Scientist: The binder covers a mostly hydrophobic, helical surface of an SPW repeat-containing protein from Cereibacter, with a loop at one edge and arginines at the other.

The target is MNLLEPDAQPHQPYAWLTNQAAHSAVVGLPLGLLALGLSIPPEAVPPAVALIYLIVWERLIQRGPDLRDSLTDTAHVAAGATLITAALNWGYWPTVGVLAVWATMLAAGIWRRT

The starting minibinder is SREDEVKLILKLFKGFAEYLLEKYGNTEETKEEAKEAQEKIEEAMKKVEEKEKKKKGGDDDDDDDDDEILIDVLKKIIKLLLAIAANQ

Backbone model:
Amino acid sequence: MNLLEPDAQPHQPYAWLTNQAAHSAVVGLPLGLLALGLSIPPEAVPPAVALIYLIVWERLIQRGPDLRDSLTDTAHVAAGATLITAALNWGYWPTVGVLAVWATMLAAGIWRRT
Amino acid sequence: SREDEVKLILKLFKGFAEYLLEKYGNTEETKEEAKEAQEKIEEAMKKVEEKEKKKKGGDDDDDDDDDEILIDVLKKIIKLLLAIAANQ
Repeated sequence: MNLLEPDAQPHQPYAWLTNQAAHSAVVGLPLGLLALGLSIPPEAVPPAVALIYLIVWERLIQRGPDLRDSLTDTAHVAAGATLITAALNWGYWPTVGVLAVWATMLAAGIWRRT
Repeated sequence: SREDEVKLILKLFKGFAEYLLEKYGNTEETKEEAKEAQEKIEEAMKKVEEKEKKKKGGDDDDDDDDDEILIDVLKKIIKLLLAIAANQ
């Protein structure tokens, strides 16, 4: 698995799915939870997590050659942060909506690779 | 190019800082921190533009300076977010 490279699995839909799910669950969710624990307002949490991840991980550590792939990874990180924010602050139906958007993002990525 | 990517990131920070000032700049502390973040972002944009002109001559040590510029802006944004959290 190569979380340090954009779109490392262009023709392997299951490897791609696993990679993007990890961005959401292992990076986005924990960072979102941390930001909420620091009392950052819920509306600011997803954009803050996305920008911090984009700069720190994709540009300073990974140095990805393709910005489009960095933005895709960042979008899945943002989805994870939005999910935890919605679950803790906005209630059941907004959380279901975020899950639907996240599932659609993953499905679209799988379709592109099959 | 690297400088084009850094410019885009700085524009995103600029927009985010403006949003935070408009929505959460309601105390003396949060207003001051938001203005400081805006000033740092403008300073960073000027530094990147100056480096871009200089880099046309083939200078290859720019990546470390770009990282420092982005880290400085990131620090100010984090400080602004923490100020907002303290004042909510």

Colleague: Binder helices 1 and 3 lie across that surface, from target P41 to R59. Every structure here is computed, and each effect on binding is a model's judgment of the interface, not a measurement.

Scientist: Each step alters the baseline, the best binder so far. What about D66L, in helix 3?

Colleague: D66 has no stable contact with the target. Predicted affinity falls, and the variant cannot be placed reliably. Contacts don't explain this.

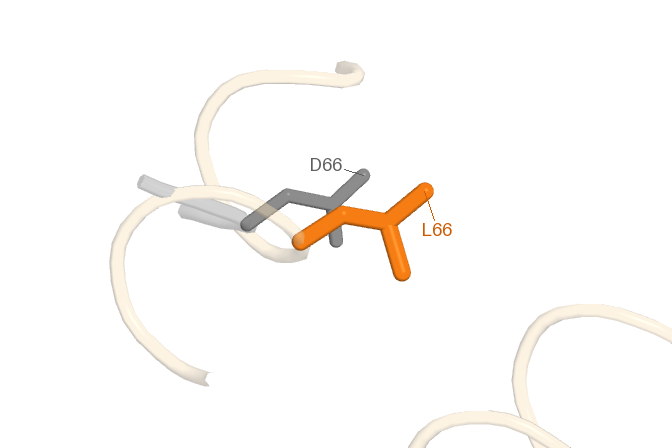
D66L has no target residue nearby; in close-ups, old side chains are gray, new ones orange and target residues blue. The close-ups each come from a single predicted structure, whose polar contacts are dashed; the text counts only contacts that most of the models share.

Scientist: And L12N, where helix 1 rests against target L51?

Colleague: It is predicted to weaken binding, leaving the pose uncertain. A polar amide is probably a poor partner for leucine.

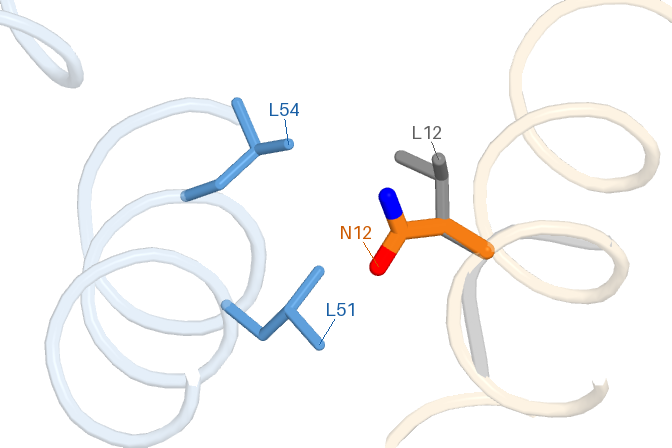
L12N beside target L51 and L54.

Scientist: L81, in helix 3, sits against target I40 and A48. What does L81I do?

Colleague: Computed binding goes down sharply, with no dependable pose. Isoleucine is equally large but branches nearer the backbone, so shape may matter here.

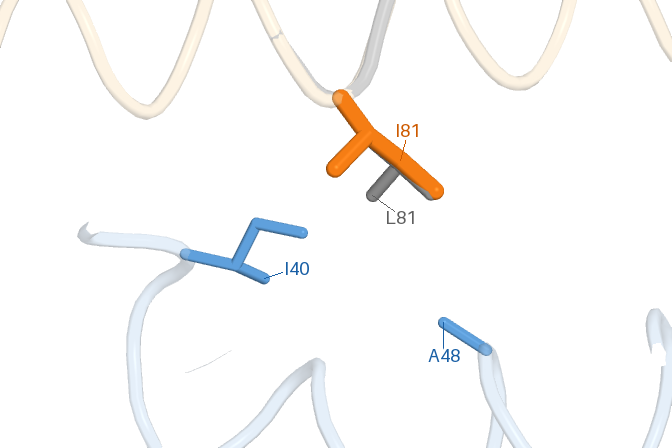
L81I with target I40 and A48.

Scientist: L20V shortens a helix 1 residue that just grazes target A44. Does that matter?

Colleague: Predicted affinity falls steeply, and no clear pose emerges. So light a contact hardly explains it; valine may support the binder's helix less well.

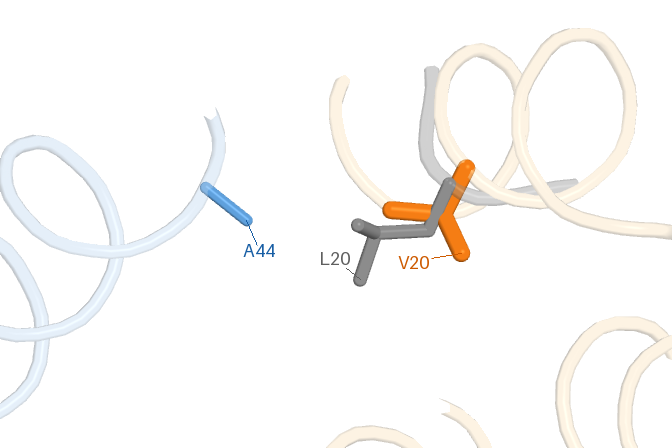
L20V near target A44.

Scientist: What about I71L, where helix 3 leans on target L60?

Colleague: Predicted affinity rises, and this becomes the baseline. L71 only brushes target R59, and binder I9 loses its contact with that arginine. However, binder E5 gains target L67 and binder L74 gains target I55, so the benefit may come from neighbors settling differently.

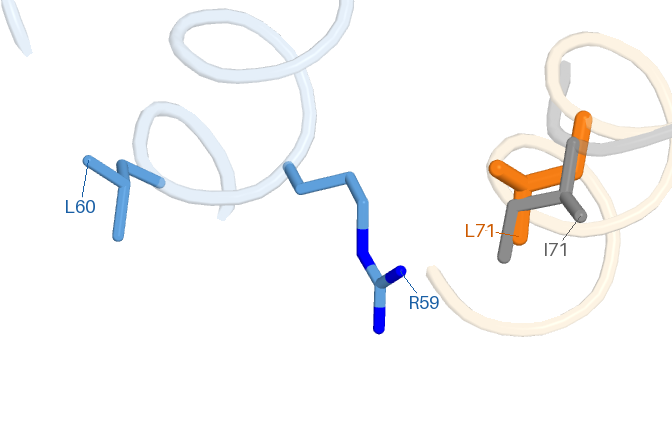
I71L with target R59 and L60.

Scientist: Next is D63N+A85M, both in helix 3. D63 skims target Q62, while A85 nestles against target S39 and I40.

Colleague: Together they are predicted to impair binding severely, and the placement is unreliable. Methionine might crowd the target loop, but the lost charge could also contribute.

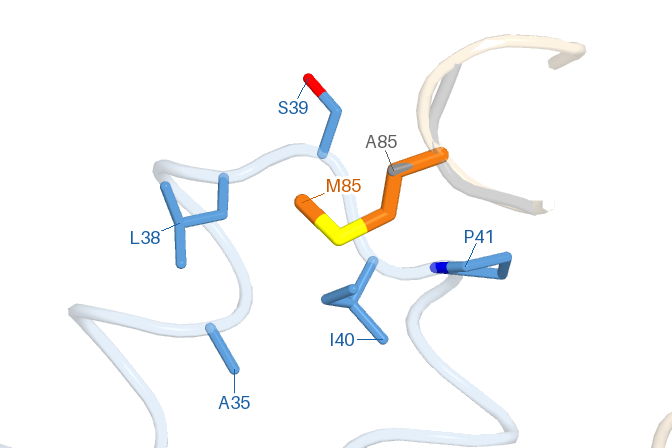
A85M beside target L38, S39, I40 and P41.

Scientist: D67, also in helix 3, now lightly touches target R59 and Q62. How does D67L fare?

Colleague: Predicted affinity decreases greatly, with no trustworthy pose. An acid probably suits this arginine-bearing edge better than a hydrocarbon does.

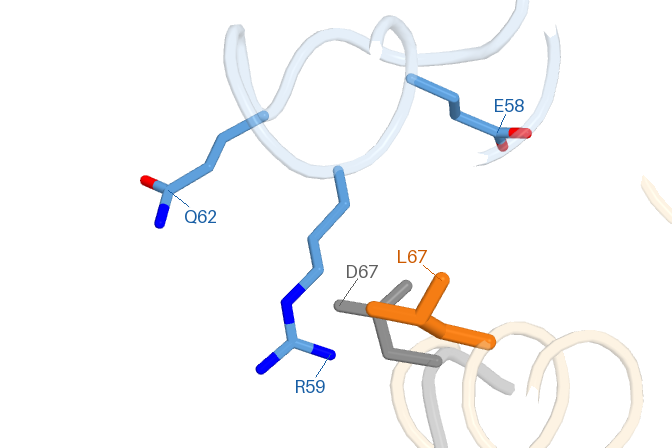
D67L with target E58, R59 and Q62.

Scientist: And E5S+L81A? E5, in helix 1, touches target L67 near the like-charged E58, and L81 meets target I40 and A48.

Colleague: Computed binding drops a long way, and the pose is unresolved. Both side chains shrink, plausibly giving up packing, but their effects can't be separated.

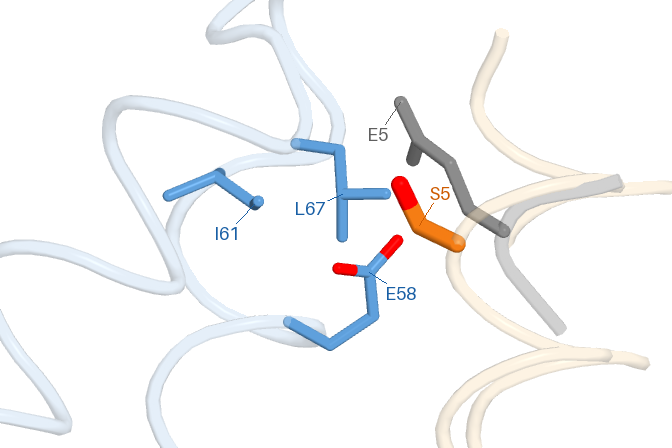
E5S with target E58, I61 and L67.

Scientist: R2, early in helix 1, forms a salt bridge with target E58 and contacts Q62. What happens with R2I?

Colleague: Predicted affinity falls markedly, without a credible pose. Isoleucine cannot pair with the glutamate, which may be part of the cost.

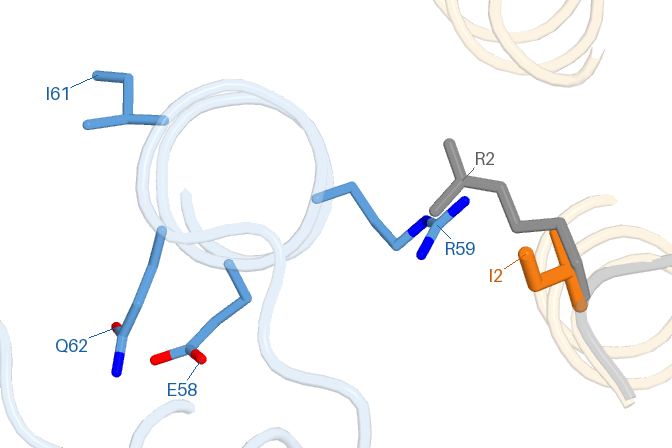
R2I with target E58, R59 and Q62.

Scientist: Take L74R+Q88L. L74, in helix 3, covers target I52 and I55; Q88, at the binder's tip, touches target P41.

Colleague: The pair is predicted to weaken binding greatly, and the binder finds no settled position. Burying a charge against two isoleucines is a likely cause, though neither substitution is tested alone.

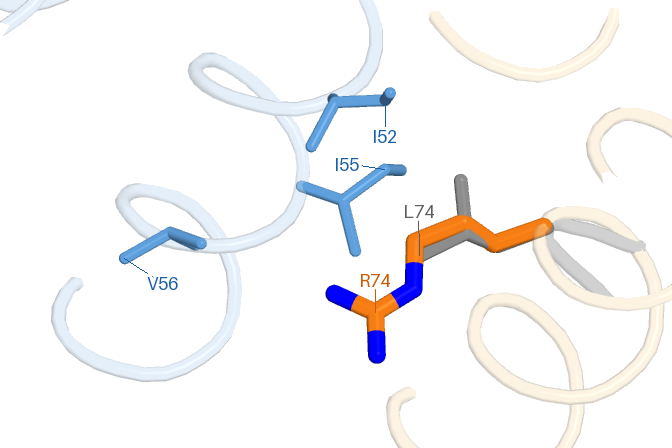
L74R with target I52, I55 and V56.

Scientist: What about R2E+F16L? R2 pairs with target E58, and F16, in helix 1, spans target P47, A48 and L51.

Colleague: Computed binding goes down, and the binder adopts another pose. E2 has no lasting contact, while L16 grazes the target's L29, L33 and I84. Reversing the charge, removing the broad ring, or both might dislodge it.

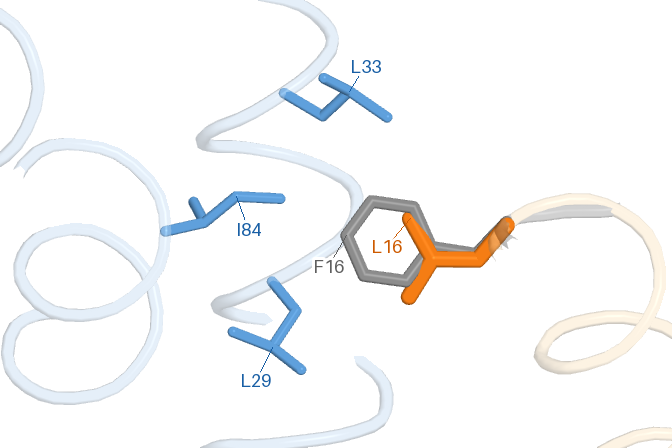
F16L with the target's L29, L33 and I84.

Scientist: And L81F, putting a ring where leucine meets target I40 and A48?

Colleague: Predicted affinity decreases sharply, and the pose is doubtful. With isoleucine and the alanine-containing pair also losing, this spot seems to need leucine's particular shape.

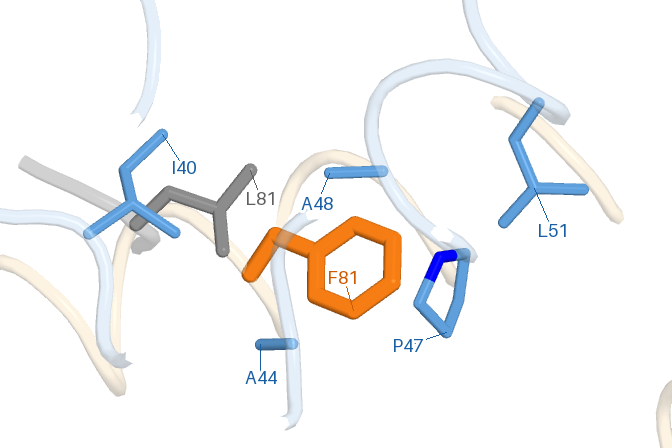
L81F among target I40, A44, P47, A48 and L51.

Scientist: How about R2I+G15D? R2 has its bridge to target E58, while G15, in helix 1, makes no regular target contact.

Colleague: Predicted affinity falls, though less than with R2I alone. I2 brushes target R59, D15 stays out of contact, and binder L12 loses target L51. Replacing glycine may steady the helix and soften the loss.

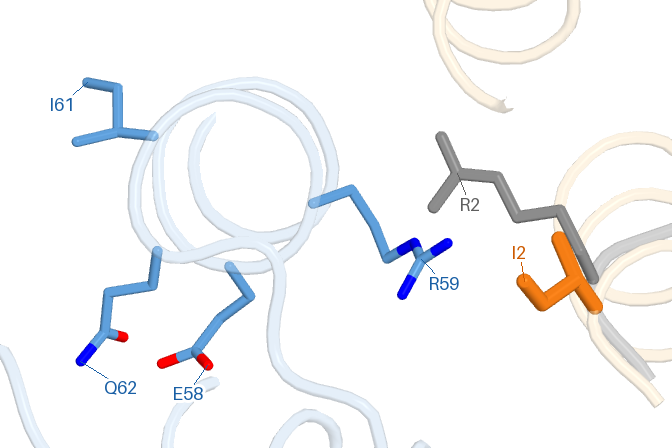
R2I near target E58, R59 and Q62.

Scientist: Now E5D+L71F. E5 touches target L67 near E58, and L71 has slight contact with target R59.

Colleague: That is predicted to impair binding heavily, leaving no reliable placement. The ring may be too bulky, but this step can't separate it from the shorter acid.

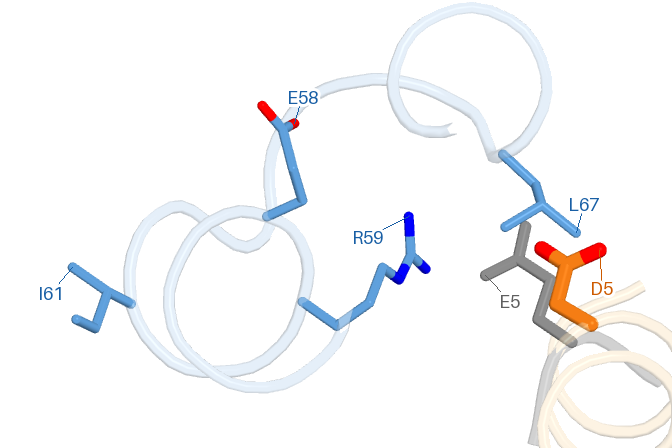
E5D with target E58, R59 and L67.

Scientist: Binder I84, late in helix 3, rests on target P41. What does I84M give?

Colleague: Predicted affinity decreases. M84 still touches that proline, so the contacts offer no explanation; perhaps stiffer isoleucine fits it more snugly.

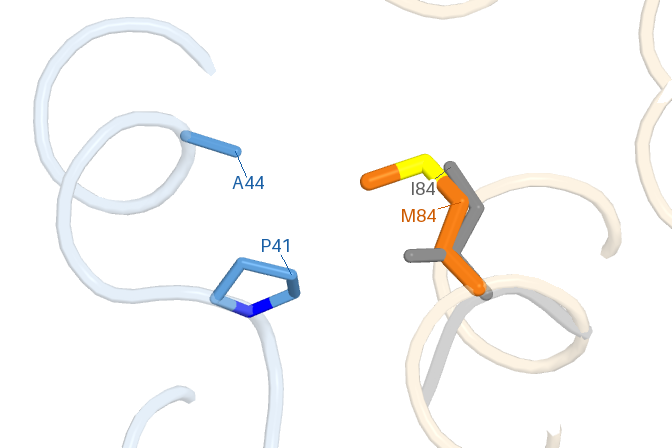
I84M with target P41 and A44.

Scientist: Then L12M+F13L, in helix 1. Both old residues touch target L51, and F13 also reaches I55.

Colleague: Computed binding goes up substantially, and the pair joins I71L in the baseline. M12 and L13 keep the same partners. A flexible chain beside a smaller one may fit this hydrophobic patch more closely, though neither can be credited separately.

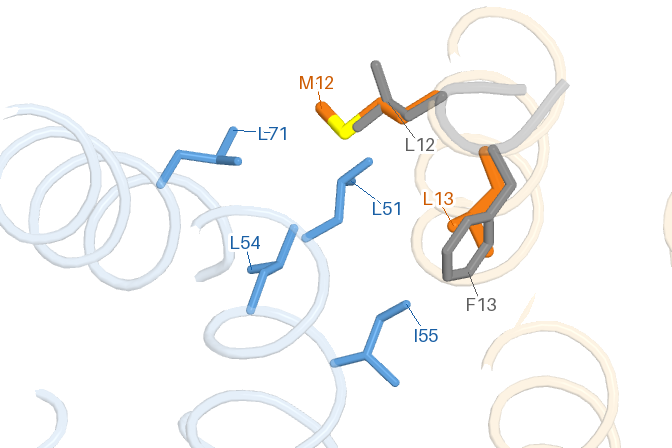
L12M+F13L with target L51, L54 and I55.

Scientist: What of K23N+Y24V, further along helix 1? K23 skims target E43, and Y24 hydrogen-bonds to it while resting on target P41.

Colleague: Predicted affinity falls. N23 still skims E43 and V24 keeps P41, but the tyrosine's hydrogen bond is gone. Binder Y19 gains one to the backbone of E43, apparently too little to offset losing that bond, the lysine's charge, or both.

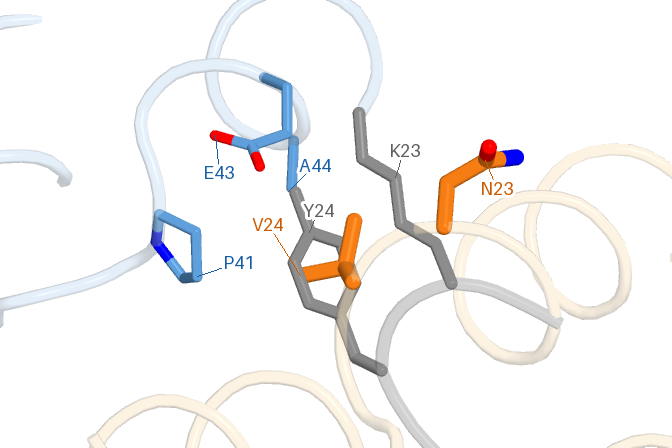
K23N+Y24V with target P41, E43 and A44.

Scientist: And E5D+I77V? E5 now forms a salt bridge with target R59 and touches L67; I77, in helix 3, has no persistent target contact.

Colleague: Predicted affinity is about unchanged, so the baseline stays. D5 keeps L67 but loses the bridge, V77 remains out of contact, and binder I78 gains target I52. The bridge seems dispensable here. That also casts suspicion on L71F in the earlier pair, although the baseline differed.

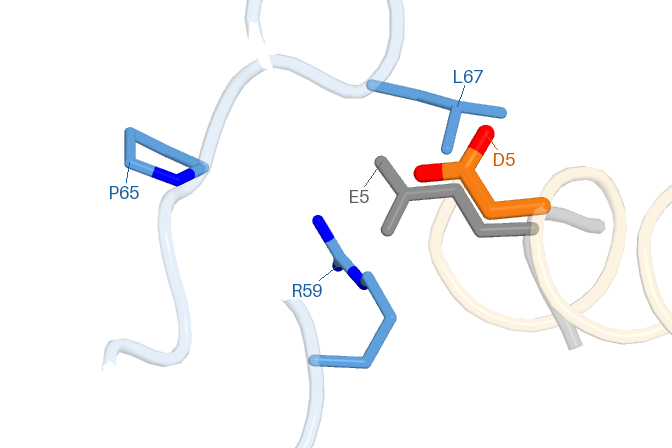
E5D with target R59, P65 and L67.

Scientist: What about V6T+G57D, in helices 1 and 2? Neither old residue consistently touches the target.

Colleague: Computed binding holds roughly level, and the pair is not kept. T6 hydrogen-bonds to target R59, binder R2 gains contact with that arginine and a hydrogen bond to its backbone, and D57 stays clear of the target. Polar bonds at an edge may do little more than replace bonds to water.

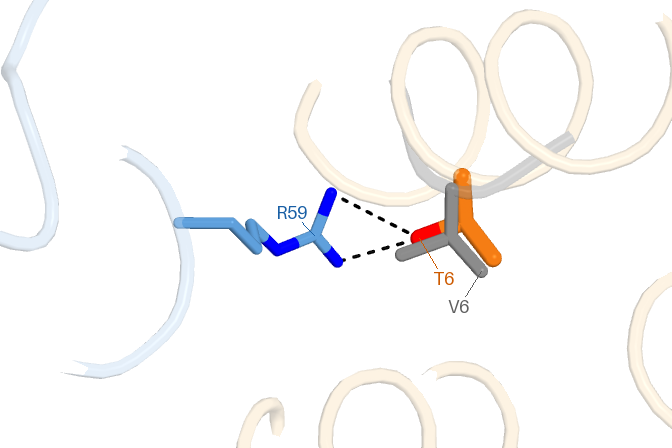
V6T beside target R59.

Scientist: Which design comes out best overall?

Colleague: The one carrying L12M+F13L+I71L, with a confidently modelled interface and much higher predicted affinity than the start.

Its sequence is SREDEVKLILKMLKGFAEYLLEKYGNTEETKEEAKEAQEKIEEAMKKVEEKEKKKKGGDDDDDDDDDEILLDVLKKIIKLLLAIAANQ

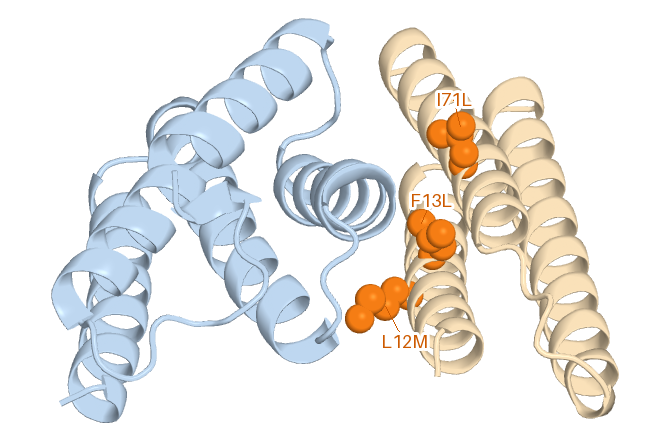
The final complex, with the target pale blue, the binder pale orange and side chains that differ from the start as orange spheres.

Scientist: So what does this target want from a binder?

Colleague: The predictions favor well-fitted hydrophobic side chains across the middle. Binder I9, M12, L13 and F16 cover target P47, A48, L51 and I55, while binder L74 lies on target I52 and I55. Leucine is preferred at binder 71 and especially at 81, against target I40 and A48. Around target P41, the favored design keeps Y24, I84 and small A85, with the tyrosine also bonding to target E43.

At the other edge, acids face the target's arginines: binder D64 and D67 pair with R63, and binder E5 with R59, though that bridge looks optional. The predictions disfavor polar residues on the hydrophobic patch, reshaping binder L81, shortening L20, and hydrophobic replacements for R2, D66 or D67. Extra hydrogen bonds at the rim need not raise predicted affinity; the largest computed gain comes from changing side-chain shapes against the same hydrophobic partners.